Substitutions in a minibinder against a TfoX C-terminal domain

An aspartate on a helix, with leucines and a lysine close by, marked the chosen site on the target, a TfoX C-terminal domain-containing protein from Bacilli. The site extended onto a second helix and the end of the chain. All structures and outcomes here were computed, so they are predictions of binding and not measurements.

Target sequence: MKISQMKNLGEVNEAKLNQVGIMNSESLIRLGTEQAFLKVRDLVDDGACMNFLLALEGAIQDVPKKEITSERKTALQAFYRQVCSEK

Starting design, a 93-residue minibinder: SEEEARRRDLASFRETVESLGELAAELLREAVDDAEELLRVRERFERRLRHLIILARAQGGEDPEFLELVRRVRAAIEEFAREVERALRRQAQ

Folding the sequences together gives this model.
């Protein structure tokens, strides 16, 4: 399906994902949350933040962001901090 | 399962590593004949690849297949730096 039809993701998010070749839900799910986040942040939008990372995760799981487990959110936050601490 | 998730992560990471040559070539084409752009794309490529190493450590830990892919990523950083240096020398002639 189109990215903008997934939970937590709209047309702005879709446009950024499309710019890095992620054109549909199947491709996004195959690539995975952290990979998709890095691709967009590194190649398109260096302002991509924790909210985008959580939106990707919720979309891939097909749940609202608030339903992502605390353990998974903690892992994603730790990853995000490491990425932010690199120049 | 956890093992299935690790195998998906490994496959996704391997695919990304295998595409790094295309990314490198694309960035060099963007920067042809411009020293400032050559230095900018070197920084962009290195930053991208350092982030990939962070991800591999988070997903793979000490898994030998992830460690081998990380070695390939580090080699790609060094090779791209050499390609940028060659391009800078050609521009200075």

The binder's first helix hydrogen bonded to target Leu31 and Gln35 through Ser12 and Thr16. Its second helix supplied the remaining interface, from Arg44 to Leu55. Each mutant carried one binder substitution and was compared with the incumbent, the best design up to that point.

The Arg47Trp mutant's predicted grip on the target was far looser than before. Arg47, on the second helix, had lain against the target's last residue, Lys87, and hydrogen bonded to its backbone. With tryptophan there was no reliable pose, so any explanation is tentative, but a rigid, uncharged ring may be a poor replacement for that long polar arm.

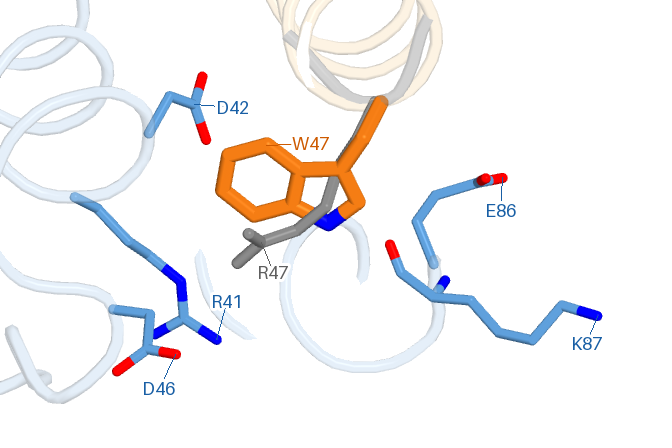
Arg47Trp laid onto the earlier design's pose, with the old side chain in gray, the new one in orange and target residues, including Asp42, Glu86 and Lys87, in blue. Throughout, dashed lines are the polar contacts of just the one model drawn; the text goes by what most predictions agree on, which may be fewer bonds.

In silico, Thr16Ala lowered affinity sharply. Alanine lacked the hydroxyl that had bonded to target Gln35 and only grazed that residue, while binder His51 lost its packing against target Glu86. The small polar contact probably helped seat the whole binder.

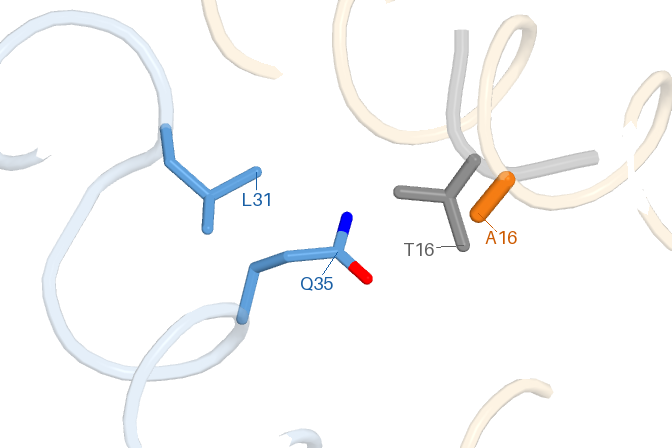
Thr16Ala with target Leu31 and Gln35.

Arg47Lys appeared to impair modelled binding. Lysine kept the positive charge but lost the backbone hydrogen bond and hardly reached target Lys87, suggesting that arginine's reach and guanidinium group mattered beyond charge.

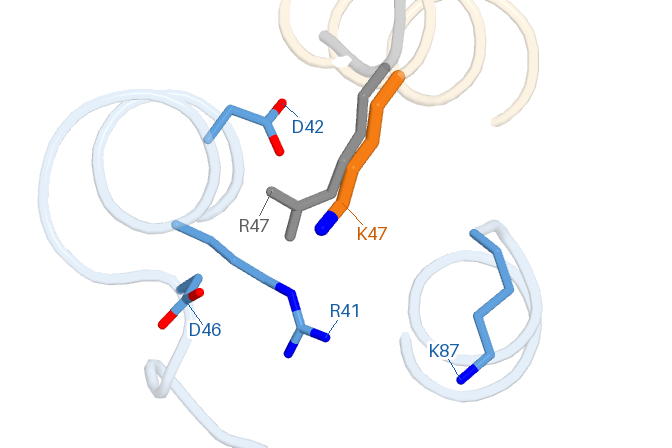
Arg47Lys with target Arg41, Asp42, Asp46 and Lys87.

With Phe13Tyr, the computed grip was much weaker. Phe13, on the first helix, had only brushed target Gln35, and the mutant could not be placed with confidence. That slight contact did not explain the loss, though the added hydroxyl may have disturbed the binder's own packing.

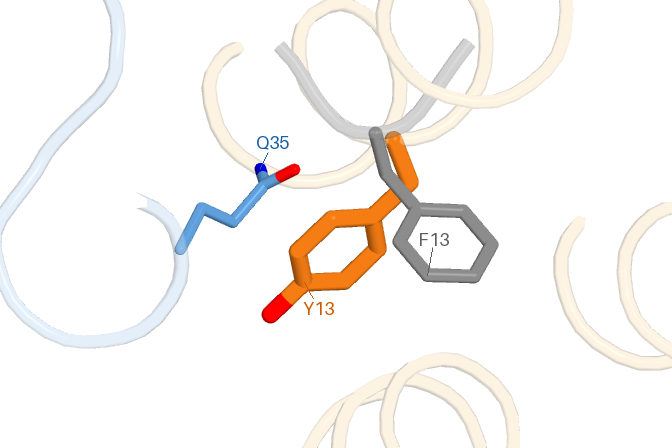
Phe13Tyr with target Gln35.

Leu55Ala left predicted affinity about where it was. Leu55, on the second helix, had rested against target Glu34, Gln35, Leu38 and Phe79, and alanine kept only faint contact with that patch. Binder Arg48 also lost its packing on target Lys39, but binder Ala58 settled against Phe79, perhaps compensating. The incumbent stayed.

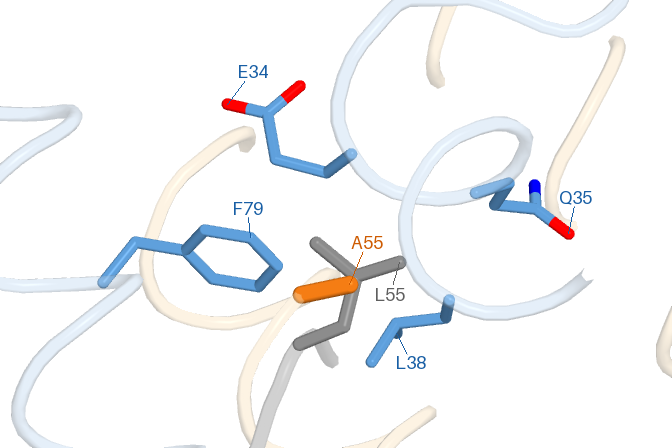
Leu55Ala with target Glu34, Gln35, Leu38 and Phe79.

Ser12Tyr appeared to impair binding severely in the model. Ser12 had bonded to the backbone of target Leu31 and, through its own backbone, to Gln35. The mutant had no dependable pose, plausibly because such a close approach left no room for a ring.

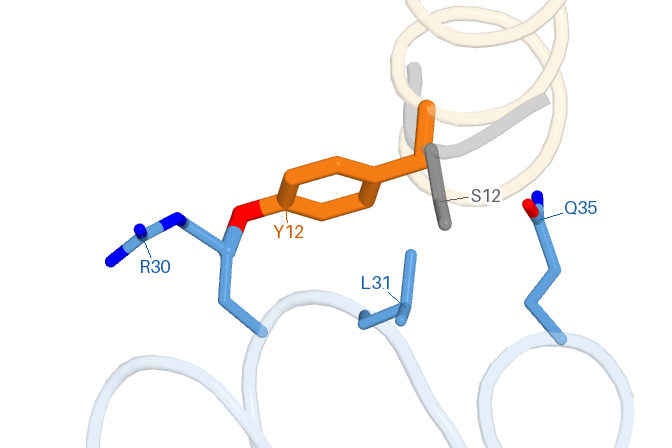
Ser12Tyr with target Arg30, Leu31 and Gln35.

The Arg47Ser mutant was predicted to hold the target more loosely. Like lysine, serine lost the backbone bond and made only marginal contact with target Lys87. Since aromatic, basic and small polar replacements had all fallen short, the position seemed to favor arginine specifically.

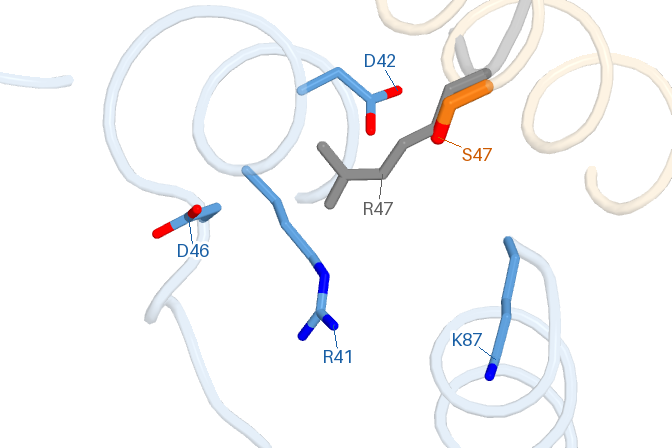
Arg47Ser with target Arg41, Asp42, Asp46 and Lys87.

In silico, Arg44Lys raised affinity. Arg44, on the second helix, had hydrogen bonded to the backbone of target Leu43. Lysine packed against that leucine, and binder Leu23 came into contact with it too. The slimmer side chain may have allowed closer hydrophobic packing there. This mutant became the incumbent, and later mutants carried Lys44.

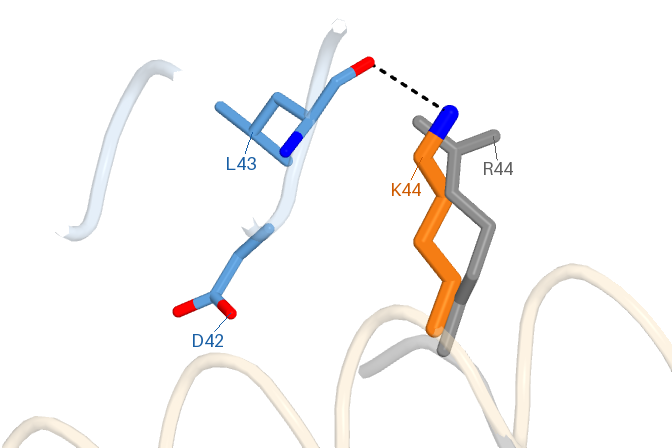
Arg44Lys with target Asp42 and Leu43.

Gln59Trp appeared to weaken predicted binding greatly. Gln59, further along the second helix, had scarcely met target Glu34. Tryptophan pressed against both Glu34 and Gln35, but binder Leu23 lost its packing on target Leu43. Bulk against this polar edge may have levered the binder away elsewhere.

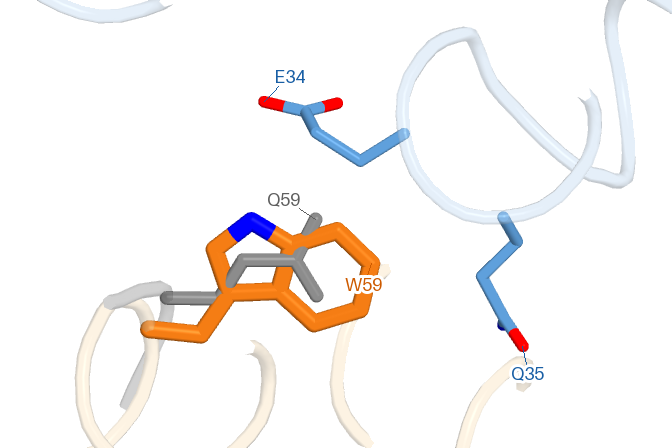
Gln59Trp with target Glu34 and Gln35.

The modelled grip of Leu55Trp was far looser than the incumbent's. Tryptophan kept leucine's contacts with target Glu34, Gln35 and Phe79 but not Leu38. Although binder Arg47 gained a salt bridge to target Asp42, binder Ser12, Arg50 and Ile54 lost their packing on target Leu31, Glu86 and Phe79, respectively. Given that alanine had been tolerated, the likely problem was excess volume shifting the binder.

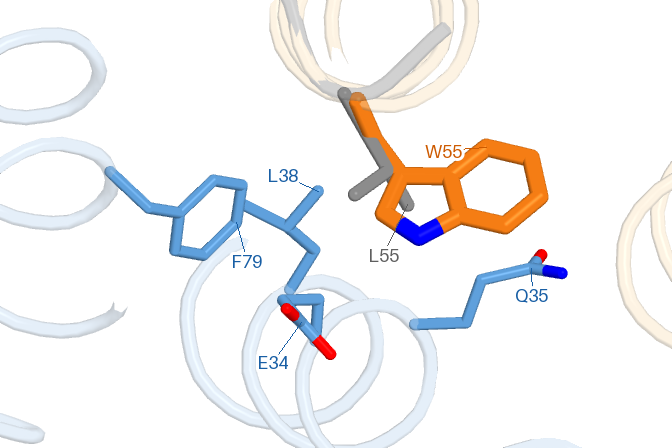
Leu55Trp with target Glu34, Gln35, Leu38 and Phe79.

Glu43Tyr made little difference to computed affinity. Binder Glu43, on the second helix, had no stable contact with the target, and tyrosine merely skimmed Lys87. The position seemed too peripheral for either charge or ring to count, and the substitution was not kept.

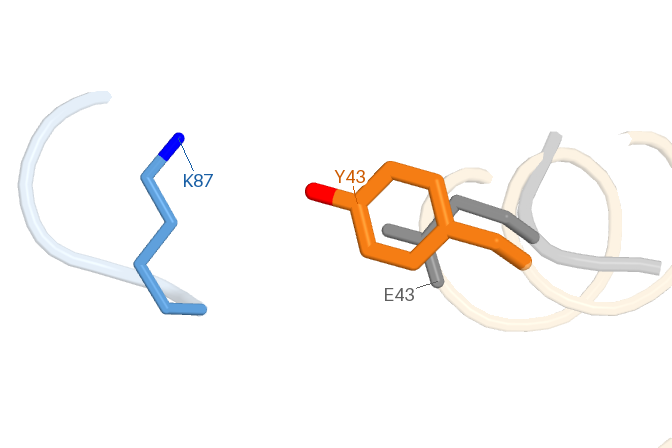
Glu43Tyr with target Lys87.

Arg48Lys appeared to damage predicted binding badly. Arg48, on the second helix, had lain against target Lys39 and Asp42, and in the starting design had formed a salt bridge with the aspartate. The lysine mutant gave no trustworthy pose. Arginine's broad, flat guanidinium may have fitted there in a way that an amine could not.

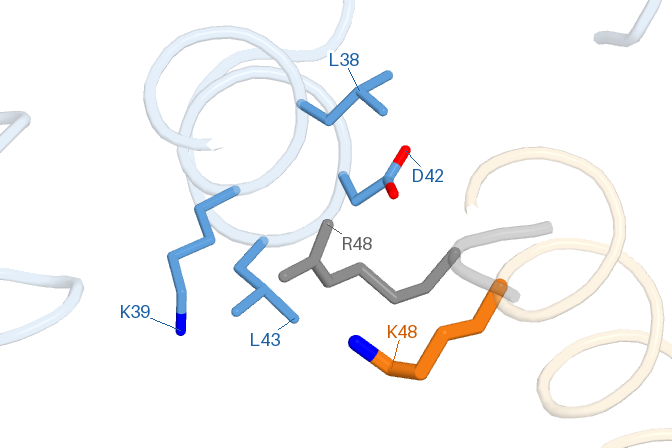
Arg48Lys with target Leu38, Lys39, Asp42 and Leu43.

The His51Asn mutant's expected grip was looser than before. His51, central to the second helix's contact face, had hydrogen bonded to target Asp42 and packed against it, Leu38, Val83 and Glu86. Asparagine kept the bond and the Leu38 and Asp42 packing but lost Val83 and Glu86. The ring's value probably lay in spanning both target helices.

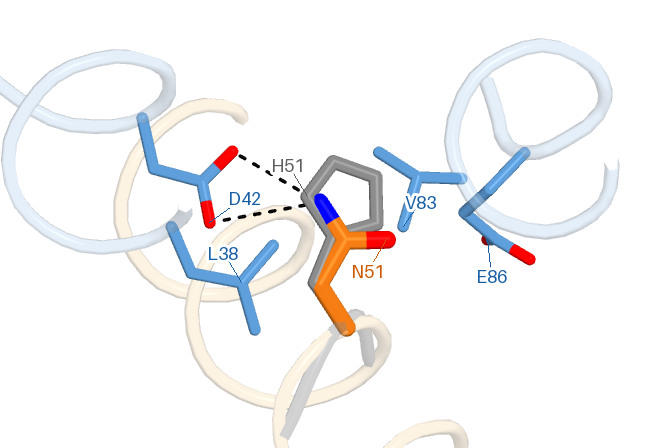
His51Asn with target Leu38, Asp42, Val83 and Glu86.

In silico, Ser12Thr reduced affinity. Threonine packed on target Leu31, as serine had, and also on Gln35, but the hydrogen bond to the Leu31 backbone disappeared despite the retained hydroxyl. Together with the tyrosine result, this suggested a space so tight that even a methyl group spoiled the geometry.

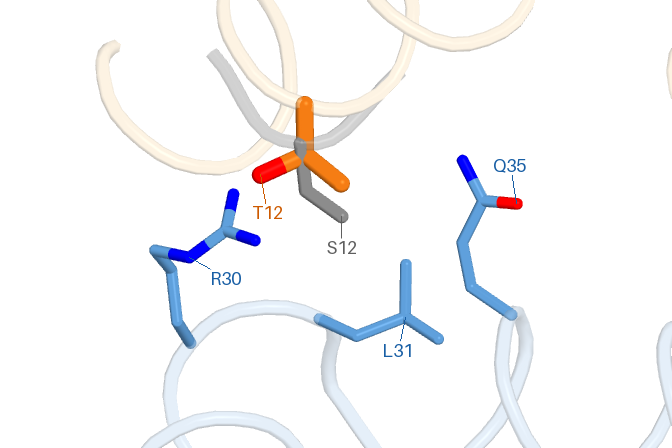
Ser12Thr with target Arg30, Leu31 and Gln35.

Leu52Val appeared to impair modelled binding heavily. Leu52, on the second helix, had lightly touched target Gln35 and Leu38, whereas valine made no lasting contact. Binder Glu15 gained a salt bridge to target Arg30, and binder Ile54 lost its packing on Phe79. These changes hardly accounted for so large a drop. Valine, shorter and less suited to helices, may have unsettled the binder itself.

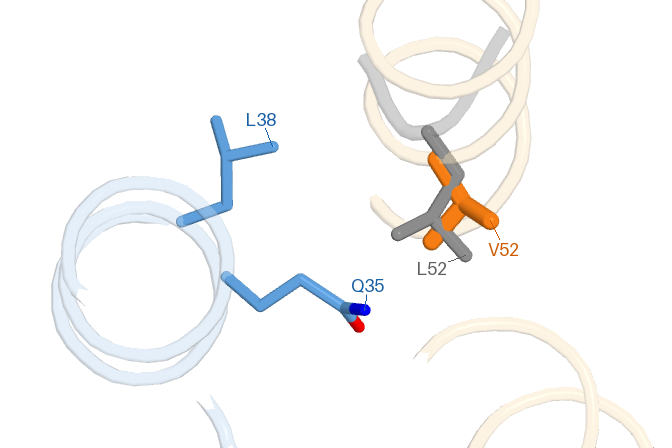
Leu52Val with target Gln35 and Leu38.

The Ala58Met mutant's predicted grip was tighter than the incumbent's. Ala58, on the second helix, had made no consistent target contact, while methionine reached Ala78 and Phe79. Binder Ile54 gave up its packing on Phe79, but the flexible, nonpolar methionine presumably covered that hydrophobic patch better. The substitution was kept.

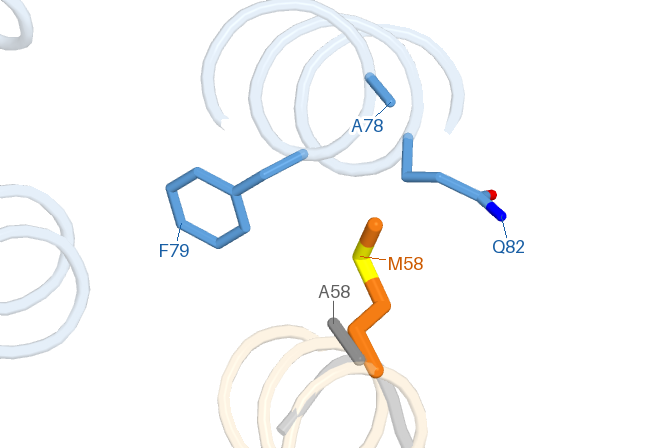
Ala58Met with target Ala78, Phe79 and Gln82.

The best design overall was therefore Arg44Lys+Ala58Met, predicted to bind far better than the starting design and with a confidently modelled interface. In it, Lys44 both packed on target Leu43 and bonded to its backbone. Binder Arg50 paired with target Glu86 and bonded to the Lys87 backbone, where Arg47 was no longer a prominent contact.

Final sequence: SEEEARRRDLASFRETVESLGELAAELLREAVDDAEELLRVREKFERRLRHLIILARMQGGEDPEFLELVRRVRAAIEEFAREVERALRRQAQ

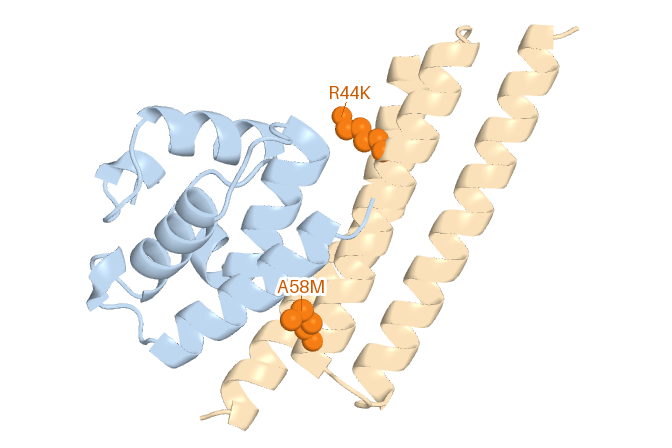
The final complex, with the target in pale blue, the binder in pale orange and the substituted side chains, Lys44 and Met58, as orange spheres.

For this target, the predictions favored a precise polar center with hydrophobic packing on either side. Around target Asp42, they preferred arginine at binder position 48 and histidine at 51, whose ring also reached Val83 and Glu86. Target Leu31 and Gln35 were best served by small hydroxyl side chains, Ser12 and Thr16. The gains came from Lys44, alongside Leu23, against target Leu43, and from Met58 against target Ala78 and Phe79. Binder Arg50 and Ile54 also contacted the target's C-terminal stretch but were never varied.

The predictions also favored keeping binder Phe13, Arg47 and Leu52, although their contacts in the final design were modest at most. Binder position 55 accepted leucine or alanine, and position 43 accepted glutamate or tyrosine. They argued against large aromatic side chains at binder positions 12, 47, 55 and 59, and against assuming that a conservative swap is safe: lysine for arginine helped predicted binding at 44 but hurt it at 47 and 48.